The target is an HNH nuclease domain-containing protein from Halobacteria, or possibly one domain of it: MYDDQCLLTEFTGSPFVTLSHVVPRAKDLQVAEHPDNVMVLNWLHHQAFDAGLFTFDGDHGLHVHPEFEPETEFFERTLTQRAGEPVQFPNSATVGEAFLDERNGTLDWW

The starting design is a 70-residue minibinder: SRASEREVERLRRELLISLAKFYAEGGIDIDEDEDDLDELERRLMEIYRERRPGIEDGVRERLRELIARQ

The predicted pose of the binder on its target:
Amino acid sequence: MYDDQCLLTEFTGSPFVTLSHVVPRAKDLQVAEHPDNVMVLNWLHHQAFDAGLFTFDGDHGLHVHPEFEPETEFFERTLTQRAGEPVQFPNSATVGEAFLDERNGTLDWW
Amino acid sequence: SRASEREVERLRRELLISLAKFYAEGGIDIDEDEDDLDELERRLMEIYRERRPGIEDGVRERLRELIARQ
Repeated sequence: MYDDQCLLTEFTGSPFVTLSHVVPRAKDLQVAEHPDNVMVLNWLHHQAFDAGLFTFDGDHGLHVHPEFEPETEFFERTLTQRAGEPVQFPNSATVGEAFLDERNGTLDWW
Repeated sequence: SRASEREVERLRRELLISLAKFYAEGGIDIDEDEDDLDELERRLMEIYRERRPGIEDGVRERLRELIARQ
């Protein structure tokens, strides 16, 4: 039994908690299924990650798009105020540096 | 380590309110002022299950608008 705890909010048991791919499935199915290519995010952060608003470096430091302007307390507390700080990944779902490097290379602000 | 129960519940509230705001900005009829968070979550999930591709597209587009584009 694995822990469905959202990486950025830590809550569990919500139908809005999802698995998110670092390198998208559409890009490489073999990479997509790798256990180090997935993380658990609530649905809203999942969409924000896919939209390129934030990411992680190889030391799991949080990086937010430099021109991102949060309009909600949710993004202010979970992204803007934490930018530059490391995020604690659970042992069971630690994302690999190689996957982050591949994803981050696609971001025009990286 | 583990965030306090109070902080986790606060973030859940803020998530649901944010989702309702994005739904409403996309033209979906949702009560942004709903005080019962379990009811709000149920309603949001019900709508999502019926209209998933449109919800995902609309929310993602709105999120890109939060990058300094006035």

The binder lays two helices across the target. The first runs past target F11, F74 and R77, and the second passes F16, W43 and Q47 before reaching F68 and F75. Target L44 lies between them, and acidic E71 sits at the edge. All structures here are models, and every effect on binding is calculated rather than measured.

Each candidate adds edits to the template, the best design so far, which is initially the starting design. Edits always refer to binder residues.

## Candidate 1

What does S1E/L44M/L66I do at the N-terminus and in the second helix? It is predicted to weaken binding greatly, leaving no reliable model of the complex. In the template, binder L44 rests on target F16, while binder L66 lies against target F68, E71 and F75 and makes a backbone hydrogen bond to E69. Isoleucine branches nearer the backbone and may fit poorly there, though the edits cannot be judged separately.

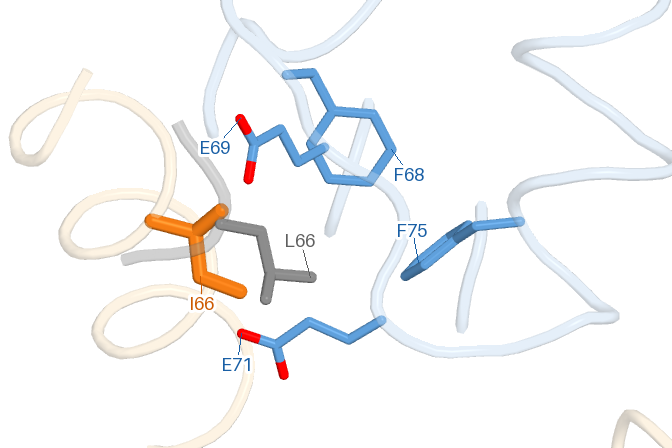
L66I beside target F68, E69, E71 and F75, with the old side chain gray, the new one orange and target residues blue. In every panel, a dashed line is a polar contact in that particular model; the discussion ignores those that don't recur across predictions.

## Candidate 2

How does L15N/E56V/R62D fare, with edits in both helices? The calculation strongly disfavors it and settles on no dependable pose. Binder L15 normally nestles among target F11, N42, L44 and F74, mostly oily surroundings for a polar asparagine. R62D also swaps a salt bridge to target E71 for a like charge. Either could be costly, whereas binder E56 only grazes the target.

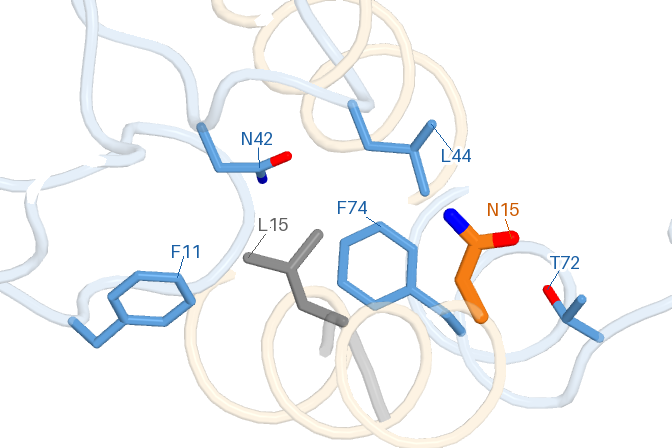
L15N, overlaid on the template's pose, with target F11, N42, L44 and F74.

## Candidate 3

What follows from E14N alone, in the first helix? The candidate is a far poorer predicted binder, with no trustworthy placement. Binder E14 leans on target F74 and forms a salt bridge with R77. Shorter, neutral asparagine cannot keep that charge pairing, which seems to matter more than relieving repulsion from nearby target E73.

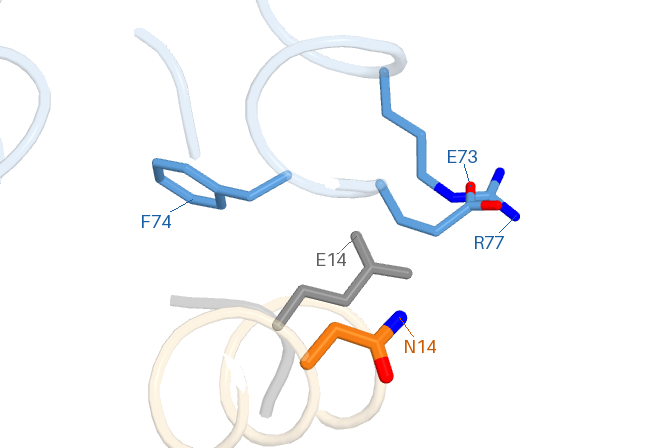
E14N, overlaid on the template's pose, with target E73, F74 and R77.

## Candidate 4

Where does R12E/L44I/I67L lead? By the model, this candidate is much less likely to bind, and its position is uncertain. In the template, binder R12 brushes target F11, binder L44 meets F16, and binder I67, in the final loop, touches target H65 and E67. Those contacts do not reveal whether the charge reversal or the altered branching is responsible.

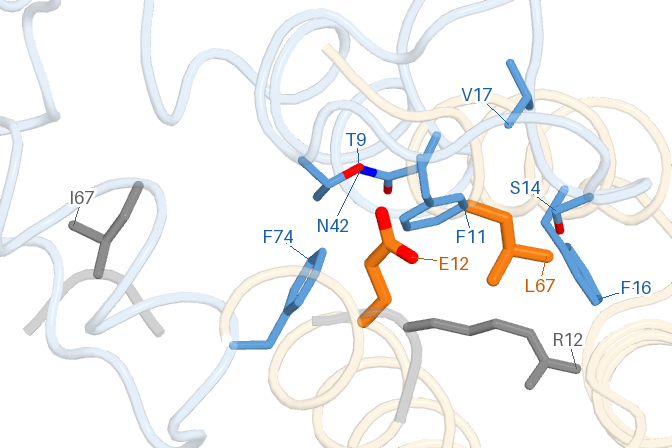
I67L and R12E, overlaid on the template's pose, with target residues including F11, S14 and F16.

## Candidate 5

What happens when L15A/F22L/Y23I shrinks side chains along the first helix? Predicted binding is about the same, and the template stays. Binder A15 keeps target F11 and F74 but loses N42 and L44, while binder L22 gives up F75 and scarcely reaches target L44. Meanwhile, binder I23 picks up target W43, and binder S18 hydrogen-bonds to T72. These gains may offset the losses.

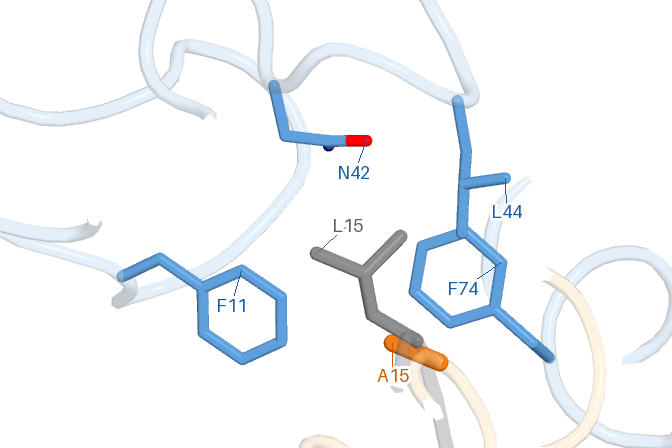
L15A with target F11, N42, L44 and F74.

## Candidate 6

How is E14W/L15Y/L19K, in the same helix, received? It is predicted to bind far more weakly, and no convincing complex emerges. Tryptophan removes the salt bridge to target R77, tyrosine brings a hydroxyl to a largely nonpolar spot, and lysine puts a charge where binder L19 touches target F16, W43 and L44. Any of these could contribute.

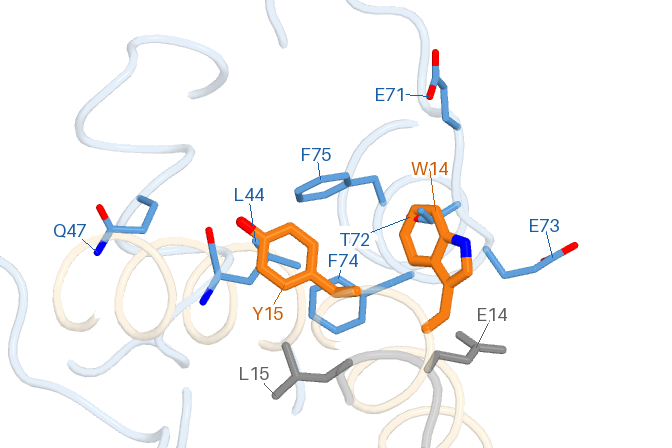
E14W and L15Y, overlaid on the template's pose, with target residues including L44, E73 and F74.

## Candidate 7

What comes of S18P/L66I, one edit in each helix? The pair is strongly disfavored by the calculation, with no clear docking position. Binder S18 only skims target L44, T72 and F74, but proline lacks the backbone NH that a helix needs and may distort it. L66I could again disturb the fit against target F68 and F75, although it has not been tried alone.

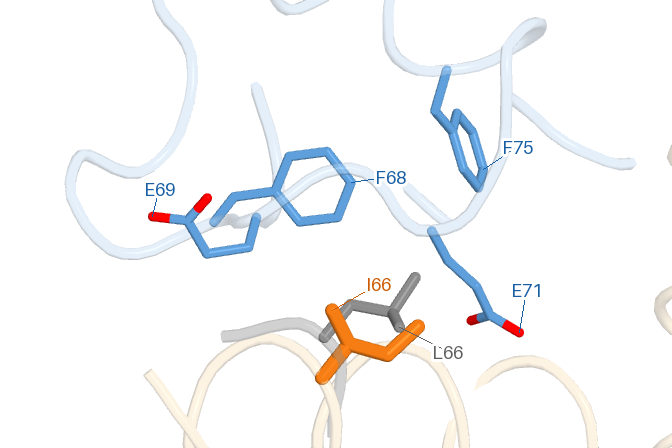
L66I with target F68, E69, E71 and F75.

## Candidate 8

Does R10D/L15V/L66V alter the picture? It is predicted to weaken binding. Binder D10 no longer holds the contact that arginine made with target R77. Binder V15 loses target N42 and L44, and binder V66 loses F75 and the backbone bond to E69. The shorter side chains plausibly leave the surface less well covered.

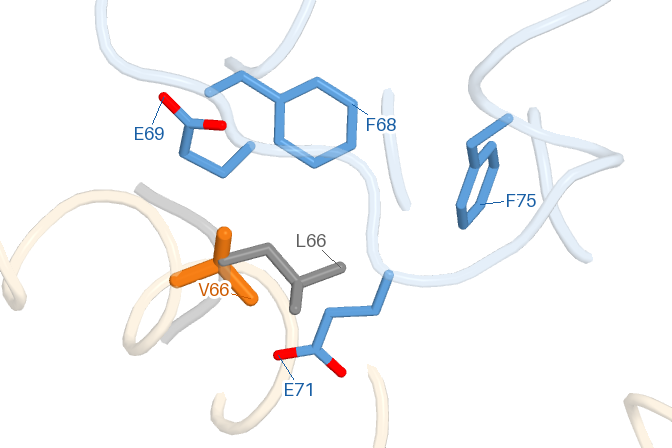
L66V with target F68, E69, E71 and F75.

## Candidate 9

What is the effect of S18A, midway along the first helix? The candidate is predicted to bind more tightly and becomes the template. Where serine made only glancing contact, alanine settles against target T72, and binder K21 and F22 now reach T72 too. Alanine favors helices and has no hydroxyl needing a partner, which may allow a closer fit.

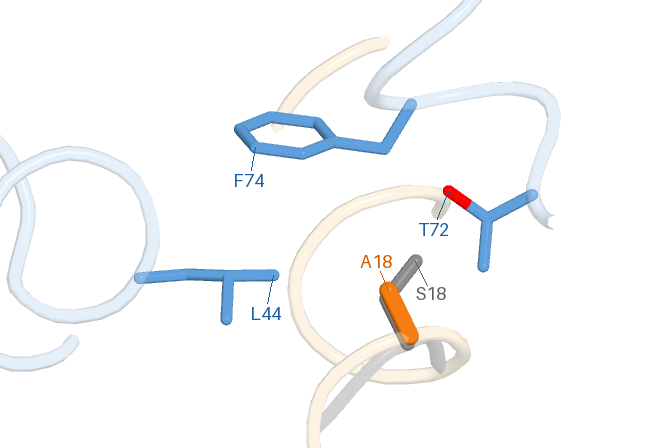
S18A with target L44, T72 and F74.

## Candidate 10

And K21H, a turn further along? It leaves predicted binding essentially unchanged and is not kept. Binder K21 lies against target E71 and T72 and forms a salt bridge with E71. Histidine offers E71 a hydrogen bond instead, so a positive charge appears optional here.

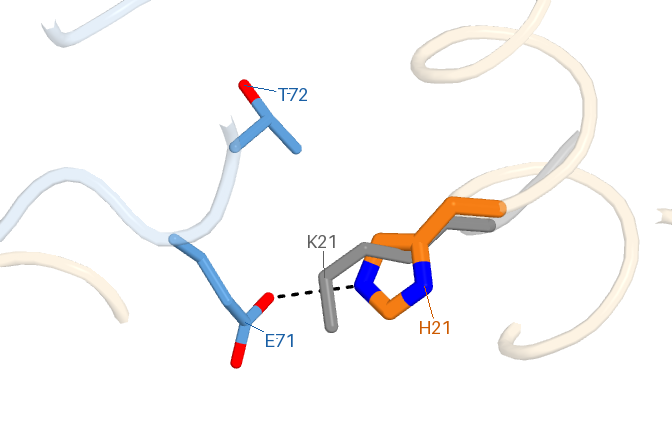
K21H with target E71 and T72.

## Candidate 11

How does L19E/Q70E turn out, with acids in the first helix and at the C-terminus? It makes a much poorer predicted binder that cannot be placed reliably. Binder Q70 hardly meets target E67, but binder L19 sits among target F16, W43 and L44. Burying a carboxylate there would cost it its surrounding water, making L19E the likelier cause.

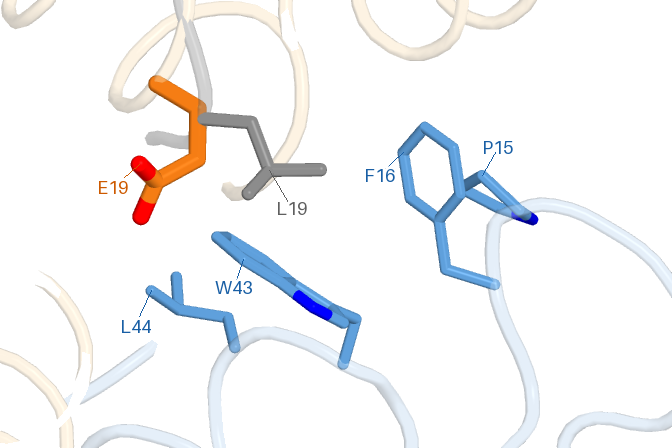
L19E, overlaid on the template's pose, with target P15, F16, W43 and L44.

## Candidate 12

What if E14R reverses a charge in the first helix? The model finds binding far less likely and yields no credible pose. Arginine might in principle pair with target E73, but it would also face target R77, the glutamate's salt-bridge partner. Together with E14N, this suggests that R77 sets the preference.

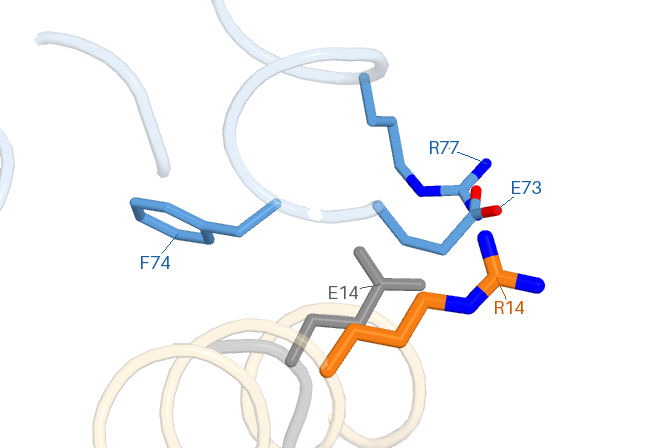
E14R, overlaid on the template's pose, with target E73, F74 and R77.

## Candidate 13

What does R10Q do a turn earlier? The calculation neither favors nor disfavors it, so the template stands. Binder R10 lies against target R77 despite their like charges. Glutamine removes the repulsion but also most of the contact, and the two effects may cancel.

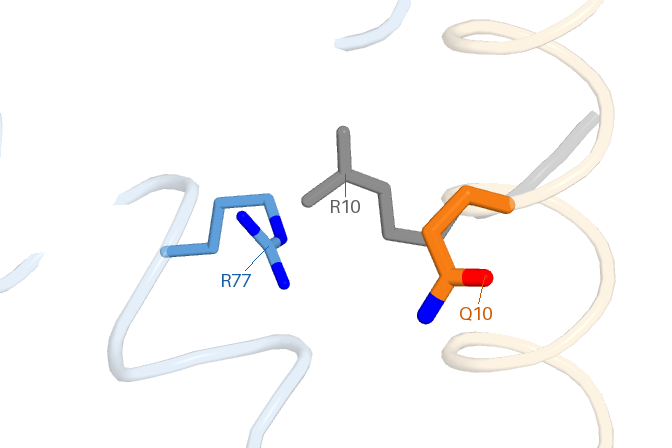
R10Q with target R77.

## Candidate 14

How does L11I/L15M/L16A, all in the first helix, compare? This candidate is predicted to bind more weakly. Binder I11 trades target R77 for F11 and F74, binder M15 trades P15 and N42 for F16, and binder A16 loses its hold on P15. Binder L19 also comes away from target F16 and L44. The packing seems to have shifted to a poorer fit, even though every new side chain is nonpolar.

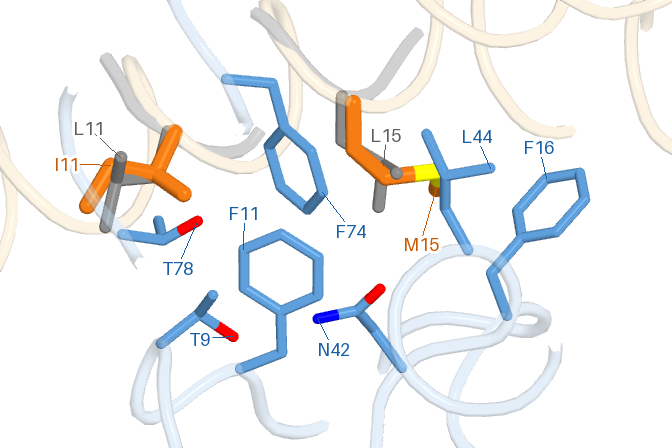
L15M and L11I with target residues including T9, F11, F16, L44 and F74.

## Candidate 15

What about L11I/L15A/L63I, spread over both helices? It is predicted to weaken binding severely, and the pose becomes unreliable. Binder L63 normally lies among target L44, Q47, A48, L53 and F75, where isoleucine's branching may be awkward. L15A was tolerated in candidate 5, so the other edits or the combination may be responsible.

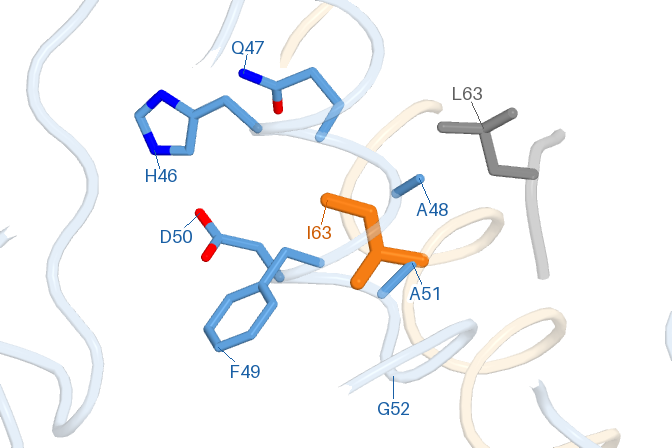
L63I, overlaid on the template's pose, with target residues including Q47, A48 and A51.

## Candidate 16

What results from L15F/L37D, one edit per helix? The calculation favors it, and both edits pass into the template. Binder F15 keeps leucine's contacts with target N42, L44 and F74 and exchanges P15 for F11 and F16, placing its ring among aromatic neighbors. Binder position 37 has no lasting target contact before or after. Phenylalanine is therefore the likelier source of the gain, though it is not tested alone.

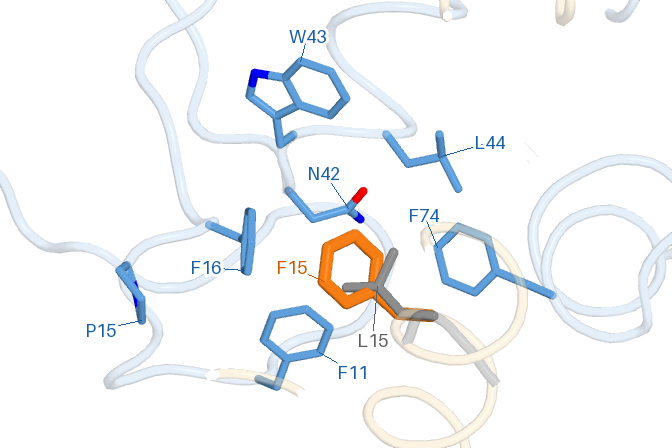
L15F with target residues including F11, F16, N42, L44 and F74.

## Candidate 17

How does E14M fare in the first helix of this template? It is a far poorer predicted binder, lacking a well-defined pose. Methionine is long enough that it might still rest on target F74, but it cannot form the salt bridge with R77. As with asparagine and arginine, the missing negative charge is the simplest explanation.

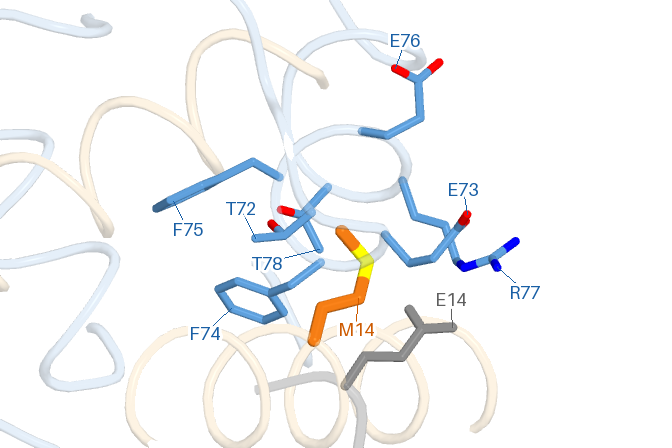
E14M, overlaid on the template's pose, with target residues including E73, F74 and R77.

## Candidate 18

What does I28V/E39V/M45A do in the connecting loop and second helix? It is predicted to strengthen binding, and the candidate becomes the template. Binder positions 28 and 39 stay clear of the target, while binder A45 touches target P15 and F16 just as methionine did. Elsewhere, binder R62 forms a salt bridge with target E71, and binder K21 hydrogen-bonds to E71's backbone. The helices may have resettled, but the edited residues' own contacts do not explain the gain.

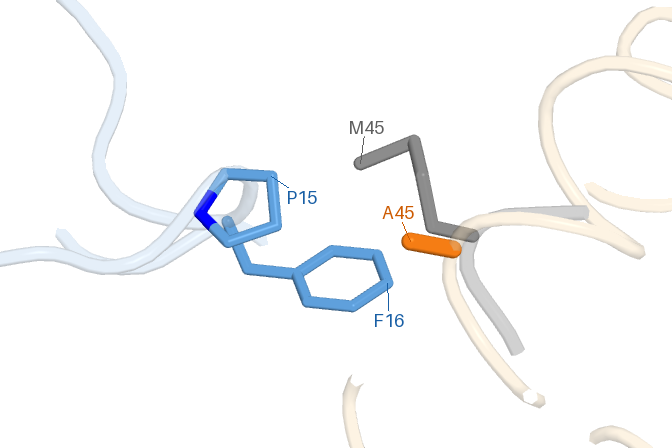
M45A with target P15 and F16.

## Candidate 19

What is the outcome of L44M/L63Y, in the second helix? By the model, the candidate is less likely to bind, and it is set aside. Binder M44 still touches target F16. Binder Y63 keeps target Q47, L53 and F75, adds A48 and A51, and hydrogen-bonds to the backbone of target L44. However, binder L66 loses target F75, perhaps displaced by the larger ring. Added contacts need not mean a better fit.

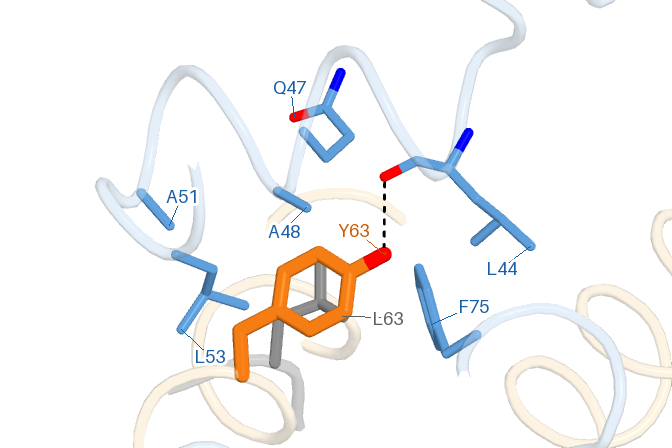
L63Y with target L44, Q47, A48, A51, L53 and F75.

## What the target asks of a binder

The best design is candidate 18, a far better predicted binder than the starting design, with a confidently modelled interface. It carries L15F/S18A/I28V/L37D/E39V/M45A: SRASEREVERLRREFLIALAKFYAEGGVDIDEDEDDDDVLERRLAEIYRERRPGIEDGVRERLRELIARQ

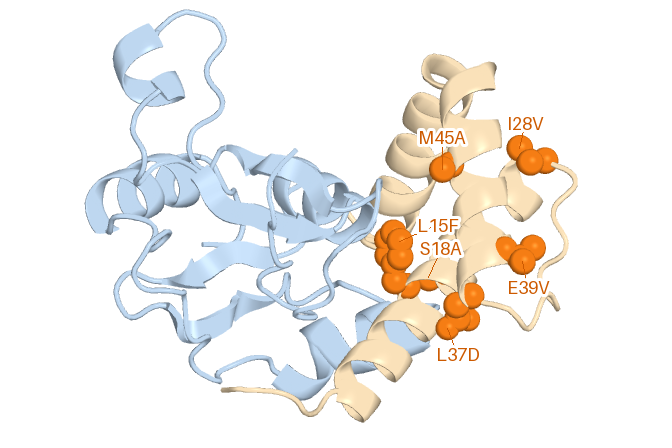
The final complex, with the target pale blue, the binder pale orange and side chains that differ from the start as orange spheres.

The predictions favor a nonpolar core anchored by a charge pair. The clearest evidence is for glutamate at binder position 14, facing target R77, and alanine at 18, against target T72. The best design also has phenylalanine at binder position 15, among target F11, F16, L44 and F74, and leucine at 19, against target F16, W43 and L44. In the second helix, leucines at binder positions 63 and 66 cover target L53, F68 and F75, and another at 44 meets F16. There is more latitude at binder positions 10 and 21, which accept glutamine and histidine, and alanine suffices at 45.

The calculations argue most firmly against removing the acid at binder position 14. On the weaker evidence of combined edits, they also disfavor a charge at 19, asparagine at 15, proline at 18, isoleucine or tyrosine at 63, and isoleucine or valine at 66.